# Strand and helix: designing a minibinder for a CopC domain

Our starting design is an 82-residue minibinder that sits on a CopC domain-containing protein from Sphingomonadaceae. All structures and binding outcomes here are computed predictions, not experimental findings.

Target: MPAATELTYSFPGAGTIEREPVPFVQLGFGGAVDMVTVSIIEPDNTQTELYNAATDLVPMKTNAMFAITLPTSLDAPGNYRISYTITVPGKGTTAETKSGAFSFTIDLPRQPAADTPEQGKTSKAD

Starting binder: NKRIIISLGEGENPLKTFEEIMEELIKKNLKLTMKLYLKMFEFFLEFAEFLEKNGYKYSPETKRQFKEMKKEIKKFKKWVNQ

Computed backbone of the complex, before any changes:
């Protein structure tokens, strides 16, 4: 039986190289936990908070798997880091708080977005 | 353009969330992005099976929603590949 606080799955996977834009992040645990925070550090060292139970009007319910969609897919090349904090519900009088992180790399050539609607006059070979 | 939180908790409405995302992607004709989301939801459902095998309990209603999501994923995969 895996410990509830053990990160048993992530997307992107820890240490992986992604060759497509990343539209969401996922975290999976060995059992049900309460998600407290999730943050991302992008290749330019910008840190963005993706979730915070203290400020979200409707905090995530206790669960073993979580996904957060991203308003714009991650496609900038470089190293990314996801950091999280969780607690274990129902552990009696000794609440356990745990933090963790994983990293991944995006390896994409710089391109205009393939799903962007076509714009005007740069192509005369229609 | 807001983050959407998706979790596997009992009492959440994963089918509604899935359908809302798919509807928006169709409206914007975003086939590449849809392929990525379909892959994510397939893995979501595989992980739900893993959790159930390891003792997590889903209600009959939630399992019905997972079954419907599987059917809809097959339909959208046909559309996106045509």

The binder's first strand pairs with a target strand, I4 and I6 making backbone hydrogen bonds to target T69 and A67. Its second helix lies across the target's sheet, with M40 on target F24, F43 on target Y9, and F47 on target G28 and M65. Each round mutates the best binder so far, which we call the template.

## The paired strand and its surroundings

Round 1. Binder I4 bonds to and rests on target T69, while I5 lies against target Y51 and M60. Would I4L with I5M help or hurt the interaction?

Prediction: Help, and this becomes the template. L4 keeps the old contacts, and M5 additionally reaches target I68, though binder Y37 leaves target P23. Flexible methionine may fill this hydrophobic patch better, but the mutations share the credit.

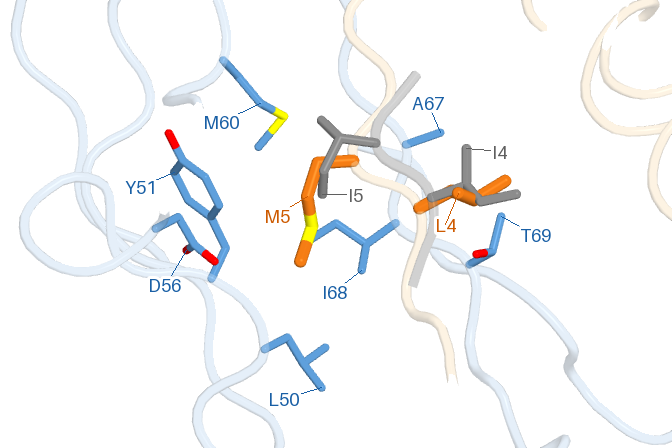
I4L and I5M near target Y51, M60, I68 and T69, with old side chains gray, new ones orange and target residues blue. Only one of the repeated predictions is pictured each time, with dashes for its possible hydrogen bonds; the discussion ignores those that don't recur across predictions.

Round 2. Binder G9 grazes target N63, and Y37 rests on target T69. Does the G9A, Y37Q variant outperform the template?

Prediction: No, it underperforms badly, with no reliable placement on the target. Alanine may restrict the loop, or glutamine may poorly replace the aromatic ring.

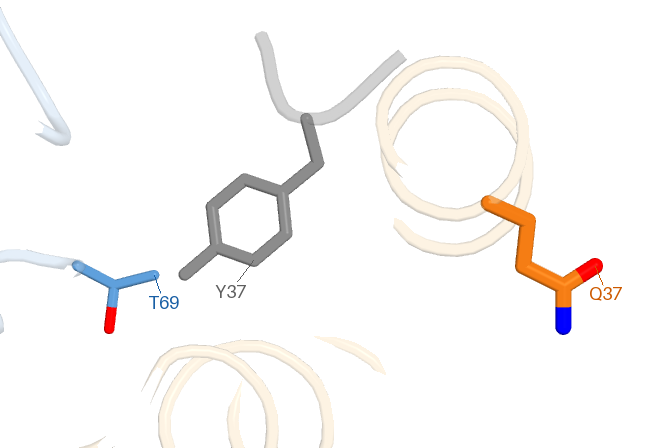
Y37Q beside target T69, overlaid on the template's pose.

Round 3. Binder M5 touches target Y51, M60 and I68, and I6 pairs with and leans on target A67. What happens to binding with M5L and I6L?

Prediction: It gets weaker, and the pose is uncertain. Both positions stay hydrophobic, so shape may matter: branched leucine might not reach where methionine does.

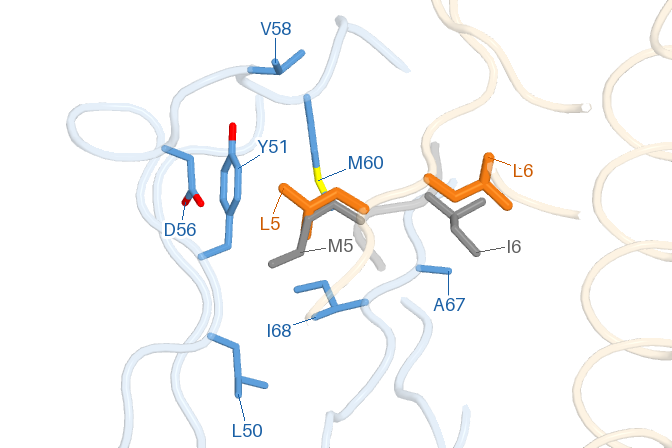
M5L and I6L near target Y51, M60, A67 and I68.

Round 4. Binder S7 lies against target N63 and F66, and M40 against target F24 and Q26. Which binds more tightly, the template or the S7I, M40F variant?

Prediction: The template, by far. The variant finds no convincing position. Both mutations add bulk, which may crowd the interface.

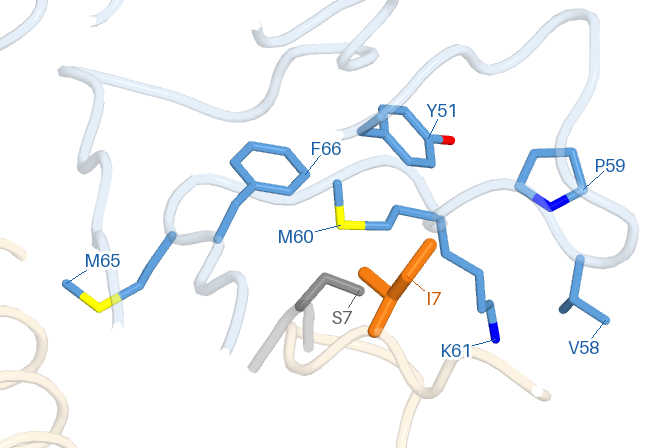
S7I near target K61 and F66, overlaid on the template's pose.

Round 5. Binder I6 still pairs with target A67, and L36 touches target P23. Would I6L with L36I help or hurt?

Prediction: Help, so both are carried forward. L6 keeps only its backbone bond, while I36 adds target F24, perhaps seating the helix better. Binder S7 and E10 gain contacts with target K61 and N63, while those with target D115 disappear. Since I6L is tolerated here, suspicion for round 3 falls on M5L.

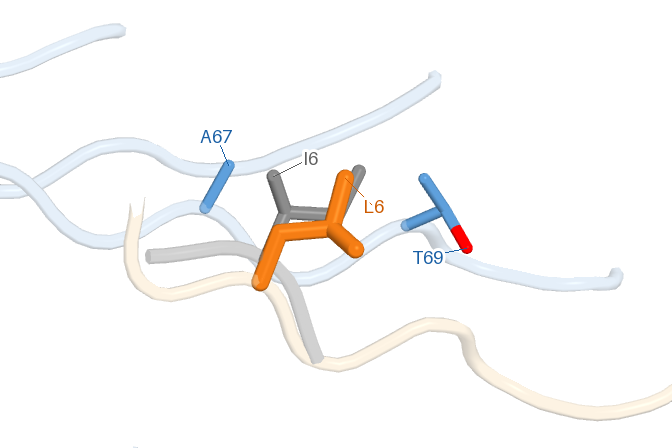
I6L beside target A67 and T69.

Round 6. Binder N1 only brushes target P71. Does N1S outperform the template?

Prediction: No, it falls far behind and has no dependable pose. So faint a contact does not explain this.

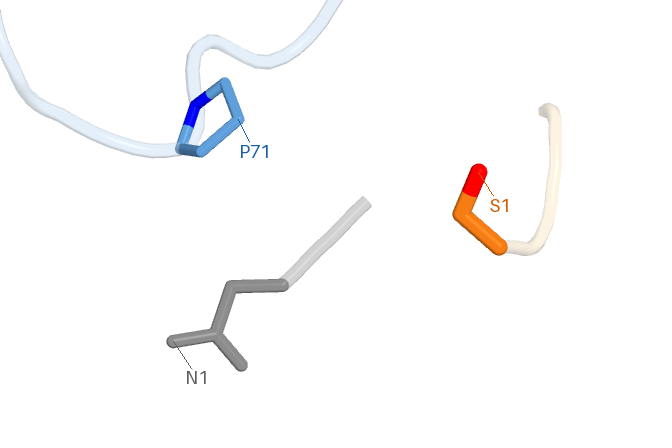
N1S near target P71, overlaid on the template's pose.

Round 7. Binder L4 bonds to and rests on target T69. What happens to binding with L4V?

Prediction: It weakens, and the template stays. V4 keeps the same contacts, while binder G11 gains a backbone bond to target K61 and binder F50 leaves target T8. Valine generally suits strands, and these changes offer no clear cause.

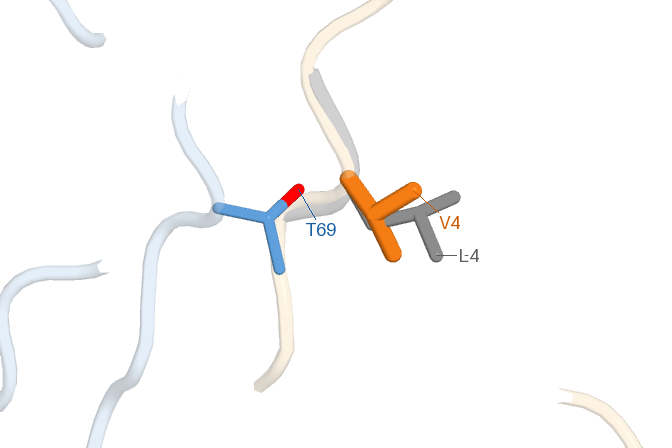
L4V beside target T69.

## The helix face and neighboring loops

Round 8. Binder L4 sits on target T69, E12 on target K61 and L51 on target G30, while E46 has no steady partner. Compare the template with a variant combining L4V, E12T, E46R and L51M: which binds more tightly?

Prediction: The variant, by a wide margin, making it the template. V4, T12 and M51 keep the same partners, and R46 has none. Binder F47 gains target A64 but loses target T8, and a few other contacts lapse. Because L4V alone is unfavorable, the gain presumably depends on the other mutations, though we cannot say which.

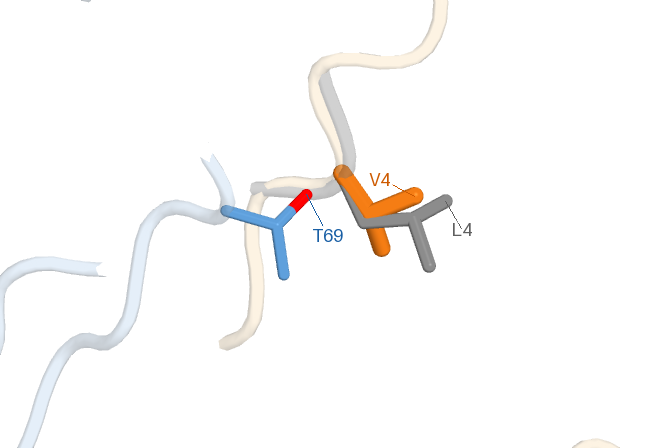
L4V, one of this round's mutations, beside target T69.

Round 9. Binder T12 touches target K61, and Y56 skims target M1 and G30 to A32. Would T12I with Y56W help or hurt?

Prediction: Hurt, severely, leaving no trustworthy pose. Isoleucine removes a polar group beside a lysine, and tryptophan may be too large for the target's loop. Either could be responsible.

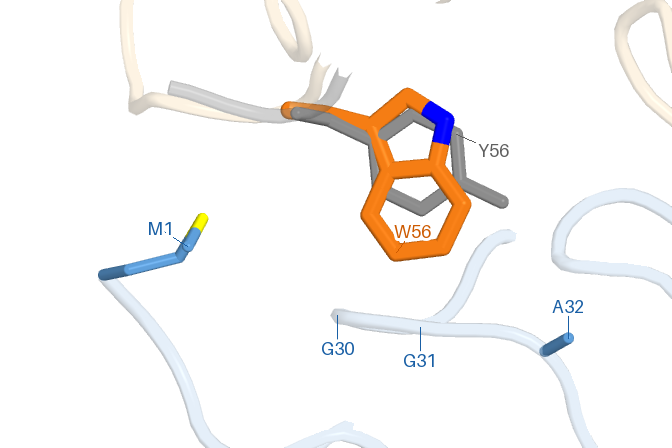
Y56W near target M1, G30, G31 and A32, overlaid on the template's pose.

Round 10. Binder G55, just past the helix, makes glancing contact with target M1. Does G55L outperform the template?

Prediction: No, it does far worse and cannot be placed reliably. Glycines at helix ends often adopt backbone angles that leucine resists, so the binder's own turn may suffer.

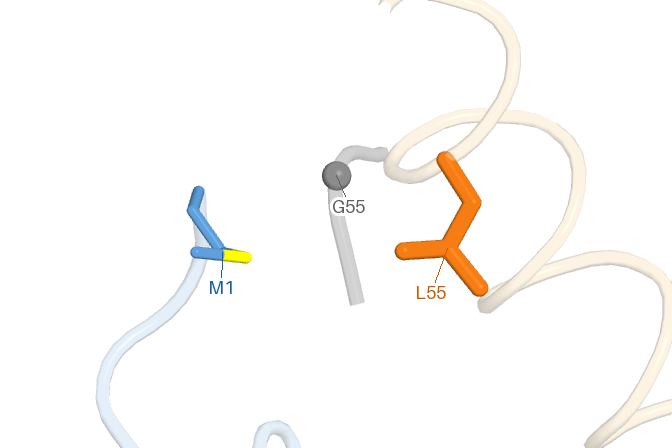
G55L near target M1, overlaid on the template's pose.

Round 11. Binder I36 contacts target P23 and F24, and F50 grazes target T8. What happens with I36L and F50Y?

Prediction: Binding gets much weaker. The pose shifts, L36 loses target F24, and Y50 has no steady contact. Binder F43 trades target F11 and F24 for Y9 and M65, and binder M40 loses its hydrogen bond to target Q26. Together with round 5, this suggests that seating the helix on F24 matters, though neither round isolates position 36.

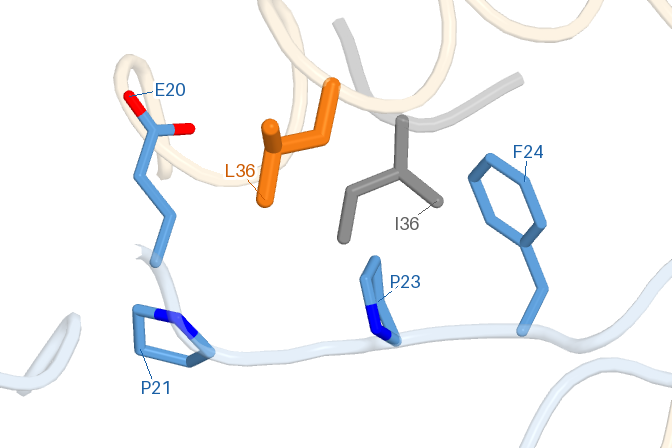
I36L near target P23 and F24.

Round 12. Binder M40 covers target F24, Q26 and A67, while F47 covers target Y9, G28, A64 and M65. Which binds more tightly, the template or the M40A, F47E variant?

Prediction: The template, overwhelmingly. No credible pose emerges for the variant. Alanine probably leaves a gap, and glutamate brings charge to a largely nonpolar surface.

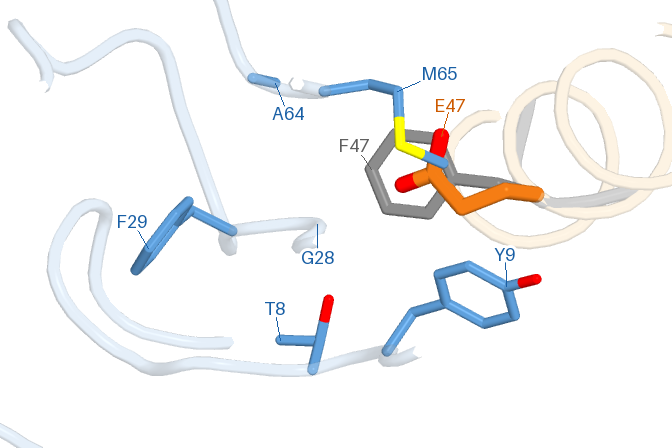
F47E near target Y9, G28, A64 and M65, overlaid on the template's pose.

## The methionine patch and the rim

Round 13. Binder M5 nestles among target Y51, D56, M60 and I68. Would M5N help or hurt?

Prediction: Hurt, greatly. N5 still touches target Y51 and M60 and hydrogen-bonds to D56, but loses I68. Binder M51 also leaves target G30. The new polar bond apparently cannot repay the lost hydrophobic reach.

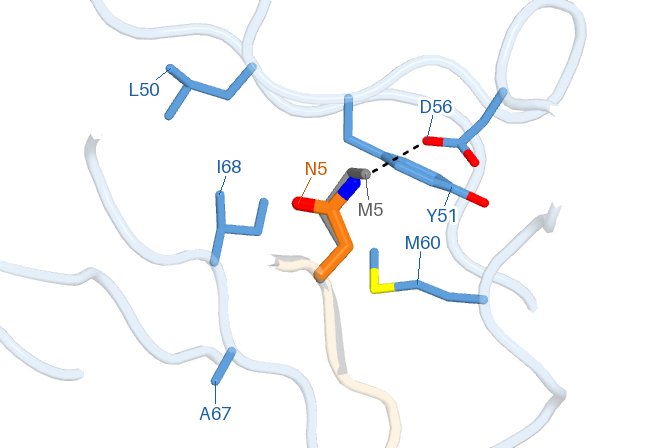
M5N among target Y51, D56, M60 and I68.

Round 14. Binder N54, at the helix's end, scarcely reaches target M1. Does N54L outperform the template?

Prediction: Yes, and it becomes the template. L54 settles against target P2. Leucine favors helices and suits proline's nonpolar ring, and both properties may contribute.

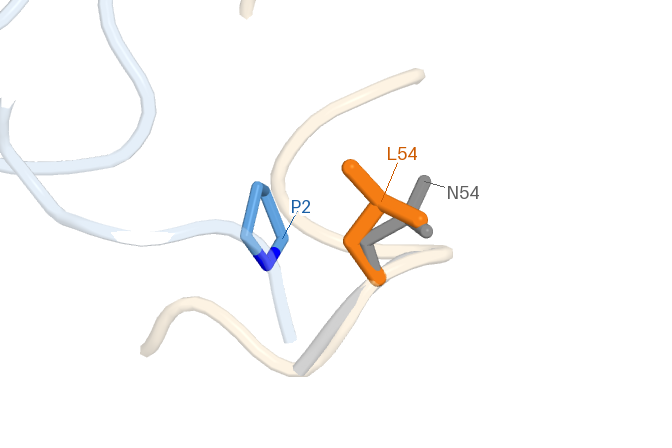
N54L beside target P2.

Round 15. Binder N1 still just brushes target P71. What happens if we go with N1S on this template?

Prediction: Nothing really; binding is roughly unchanged, and we keep N1. S1 makes the same faint contact. The drop in round 6 therefore seems specific to that template, or reflects uncertainty in the prediction.

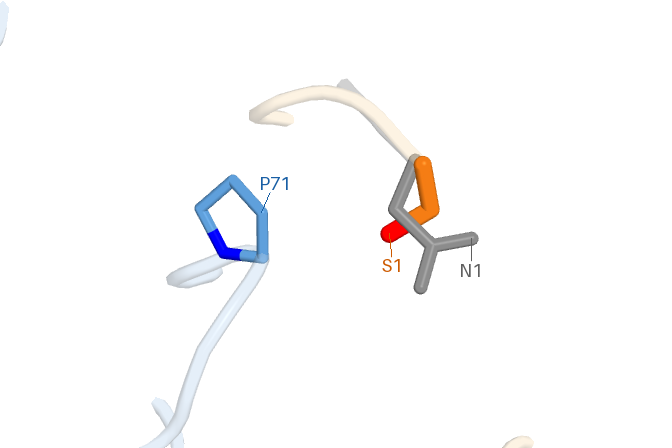
N1S near target P71.

Round 16. Binder E10 makes a backbone hydrogen bond to target N63, and L54 rests on target P2. Which binds more tightly, the template or the E10L, L54Y variant?

Prediction: The template, by a long way, and the variant's placement is unresolved. Leucine may suit this polar loop poorly, or tyrosine may be too bulky beside the proline.

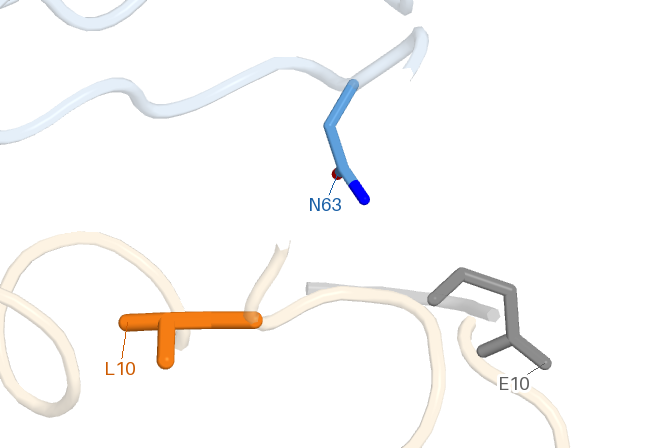
E10L near target N63, overlaid on the template's pose.

Round 17. Binder E10 bonds to target N63, and Y37 lies on target T69. Would E10H with Y37T help or hurt?

Prediction: Hurt, badly, with no settled pose. Histidine may disturb the loop, and threonine offers less surface than tyrosine. Both positions have featured in earlier large losses, but always with a second mutation.

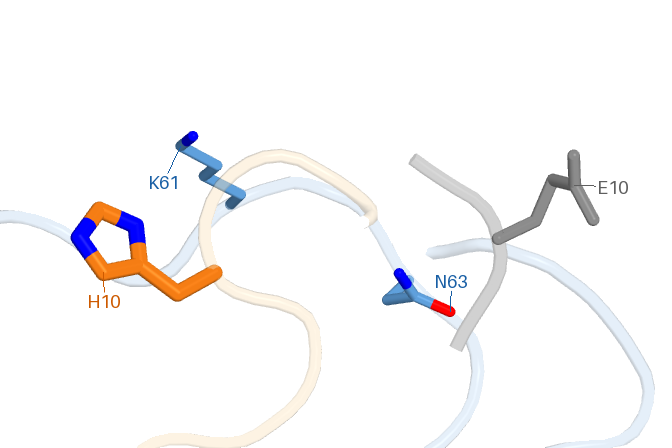
E10H near target K61 and N63, overlaid on the template's pose.

Round 18. Binder R3 lies along target L50, I68 and P71, while L8 pairs with and leans on target M65. Does the R3K, L8M variant outperform the template?

Prediction: No, it underperforms heavily. K3 keeps target I68 and P71 but trades packing on L50 for a hydrogen bond to its backbone. M8 retains only the backbone pairing. Lost side-chain packing is a plausible cause.

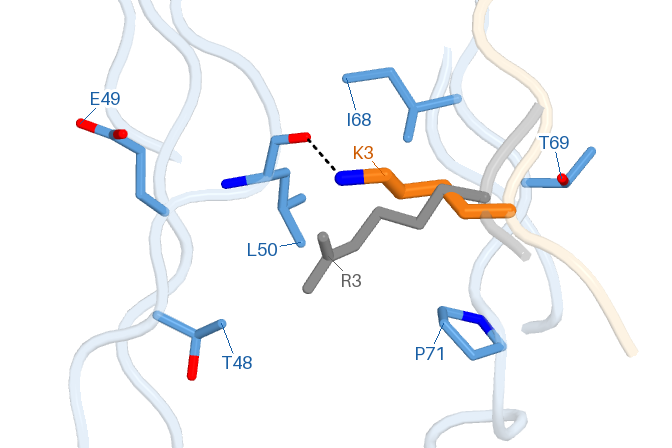
R3K near target L50, I68 and P71.

## What this target wants

The best design comes from round 14 and is predicted, with a confidently modelled interface, to bind far better than the start. It carries I4V, I5M, I6L, E12T, L36I, E46R, L51M and N54L.

Final binder: NKRVMLSLGEGTNPLKTFEEIMEELIKKNLKLTMKIYLKMFEFFLRFAEFMEKLGYKYSPETKRQFKEMKKEIKKFKKWVNQ

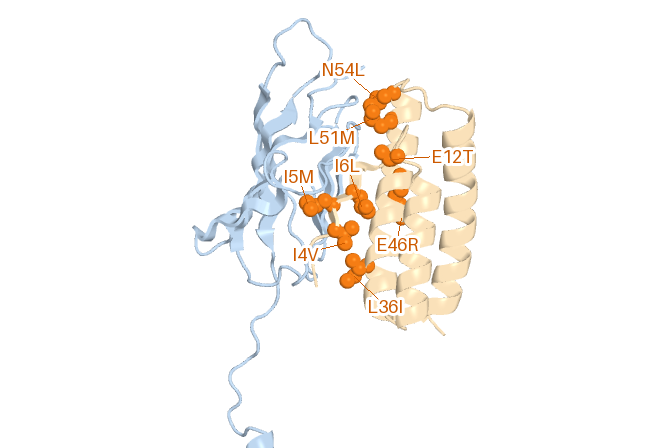
The final complex, with the target pale blue, the binder pale orange and side chains that differ from the start as orange spheres.

The predictions favor a strand whose positions 4, 6 and 8 pair with target T69, A67 and M65. Position 5 appears to need a long hydrophobic side chain, with methionine spanning target Y51, M60 and I68. They also favor keeping R3 and L8 for packing, and small, polar S7, which hydrogen-bonds to the backbone of target K61.

On the helix, they favor a fitted hydrophobic face: I36, M40 and F43 around target F24, Y37 on target T69, and F44 and F47 on target M65. At the edges, binder K39 forms a salt bridge with target E20, and L54 covers target P2.

The predictions argue against asparagine at position 5 and against bulk at G55. With less certainty, since these mutations come in pairs, they discourage resizing M40, putting charge at F47, replacing Y37 or E10, and enlarging S7 or Y56.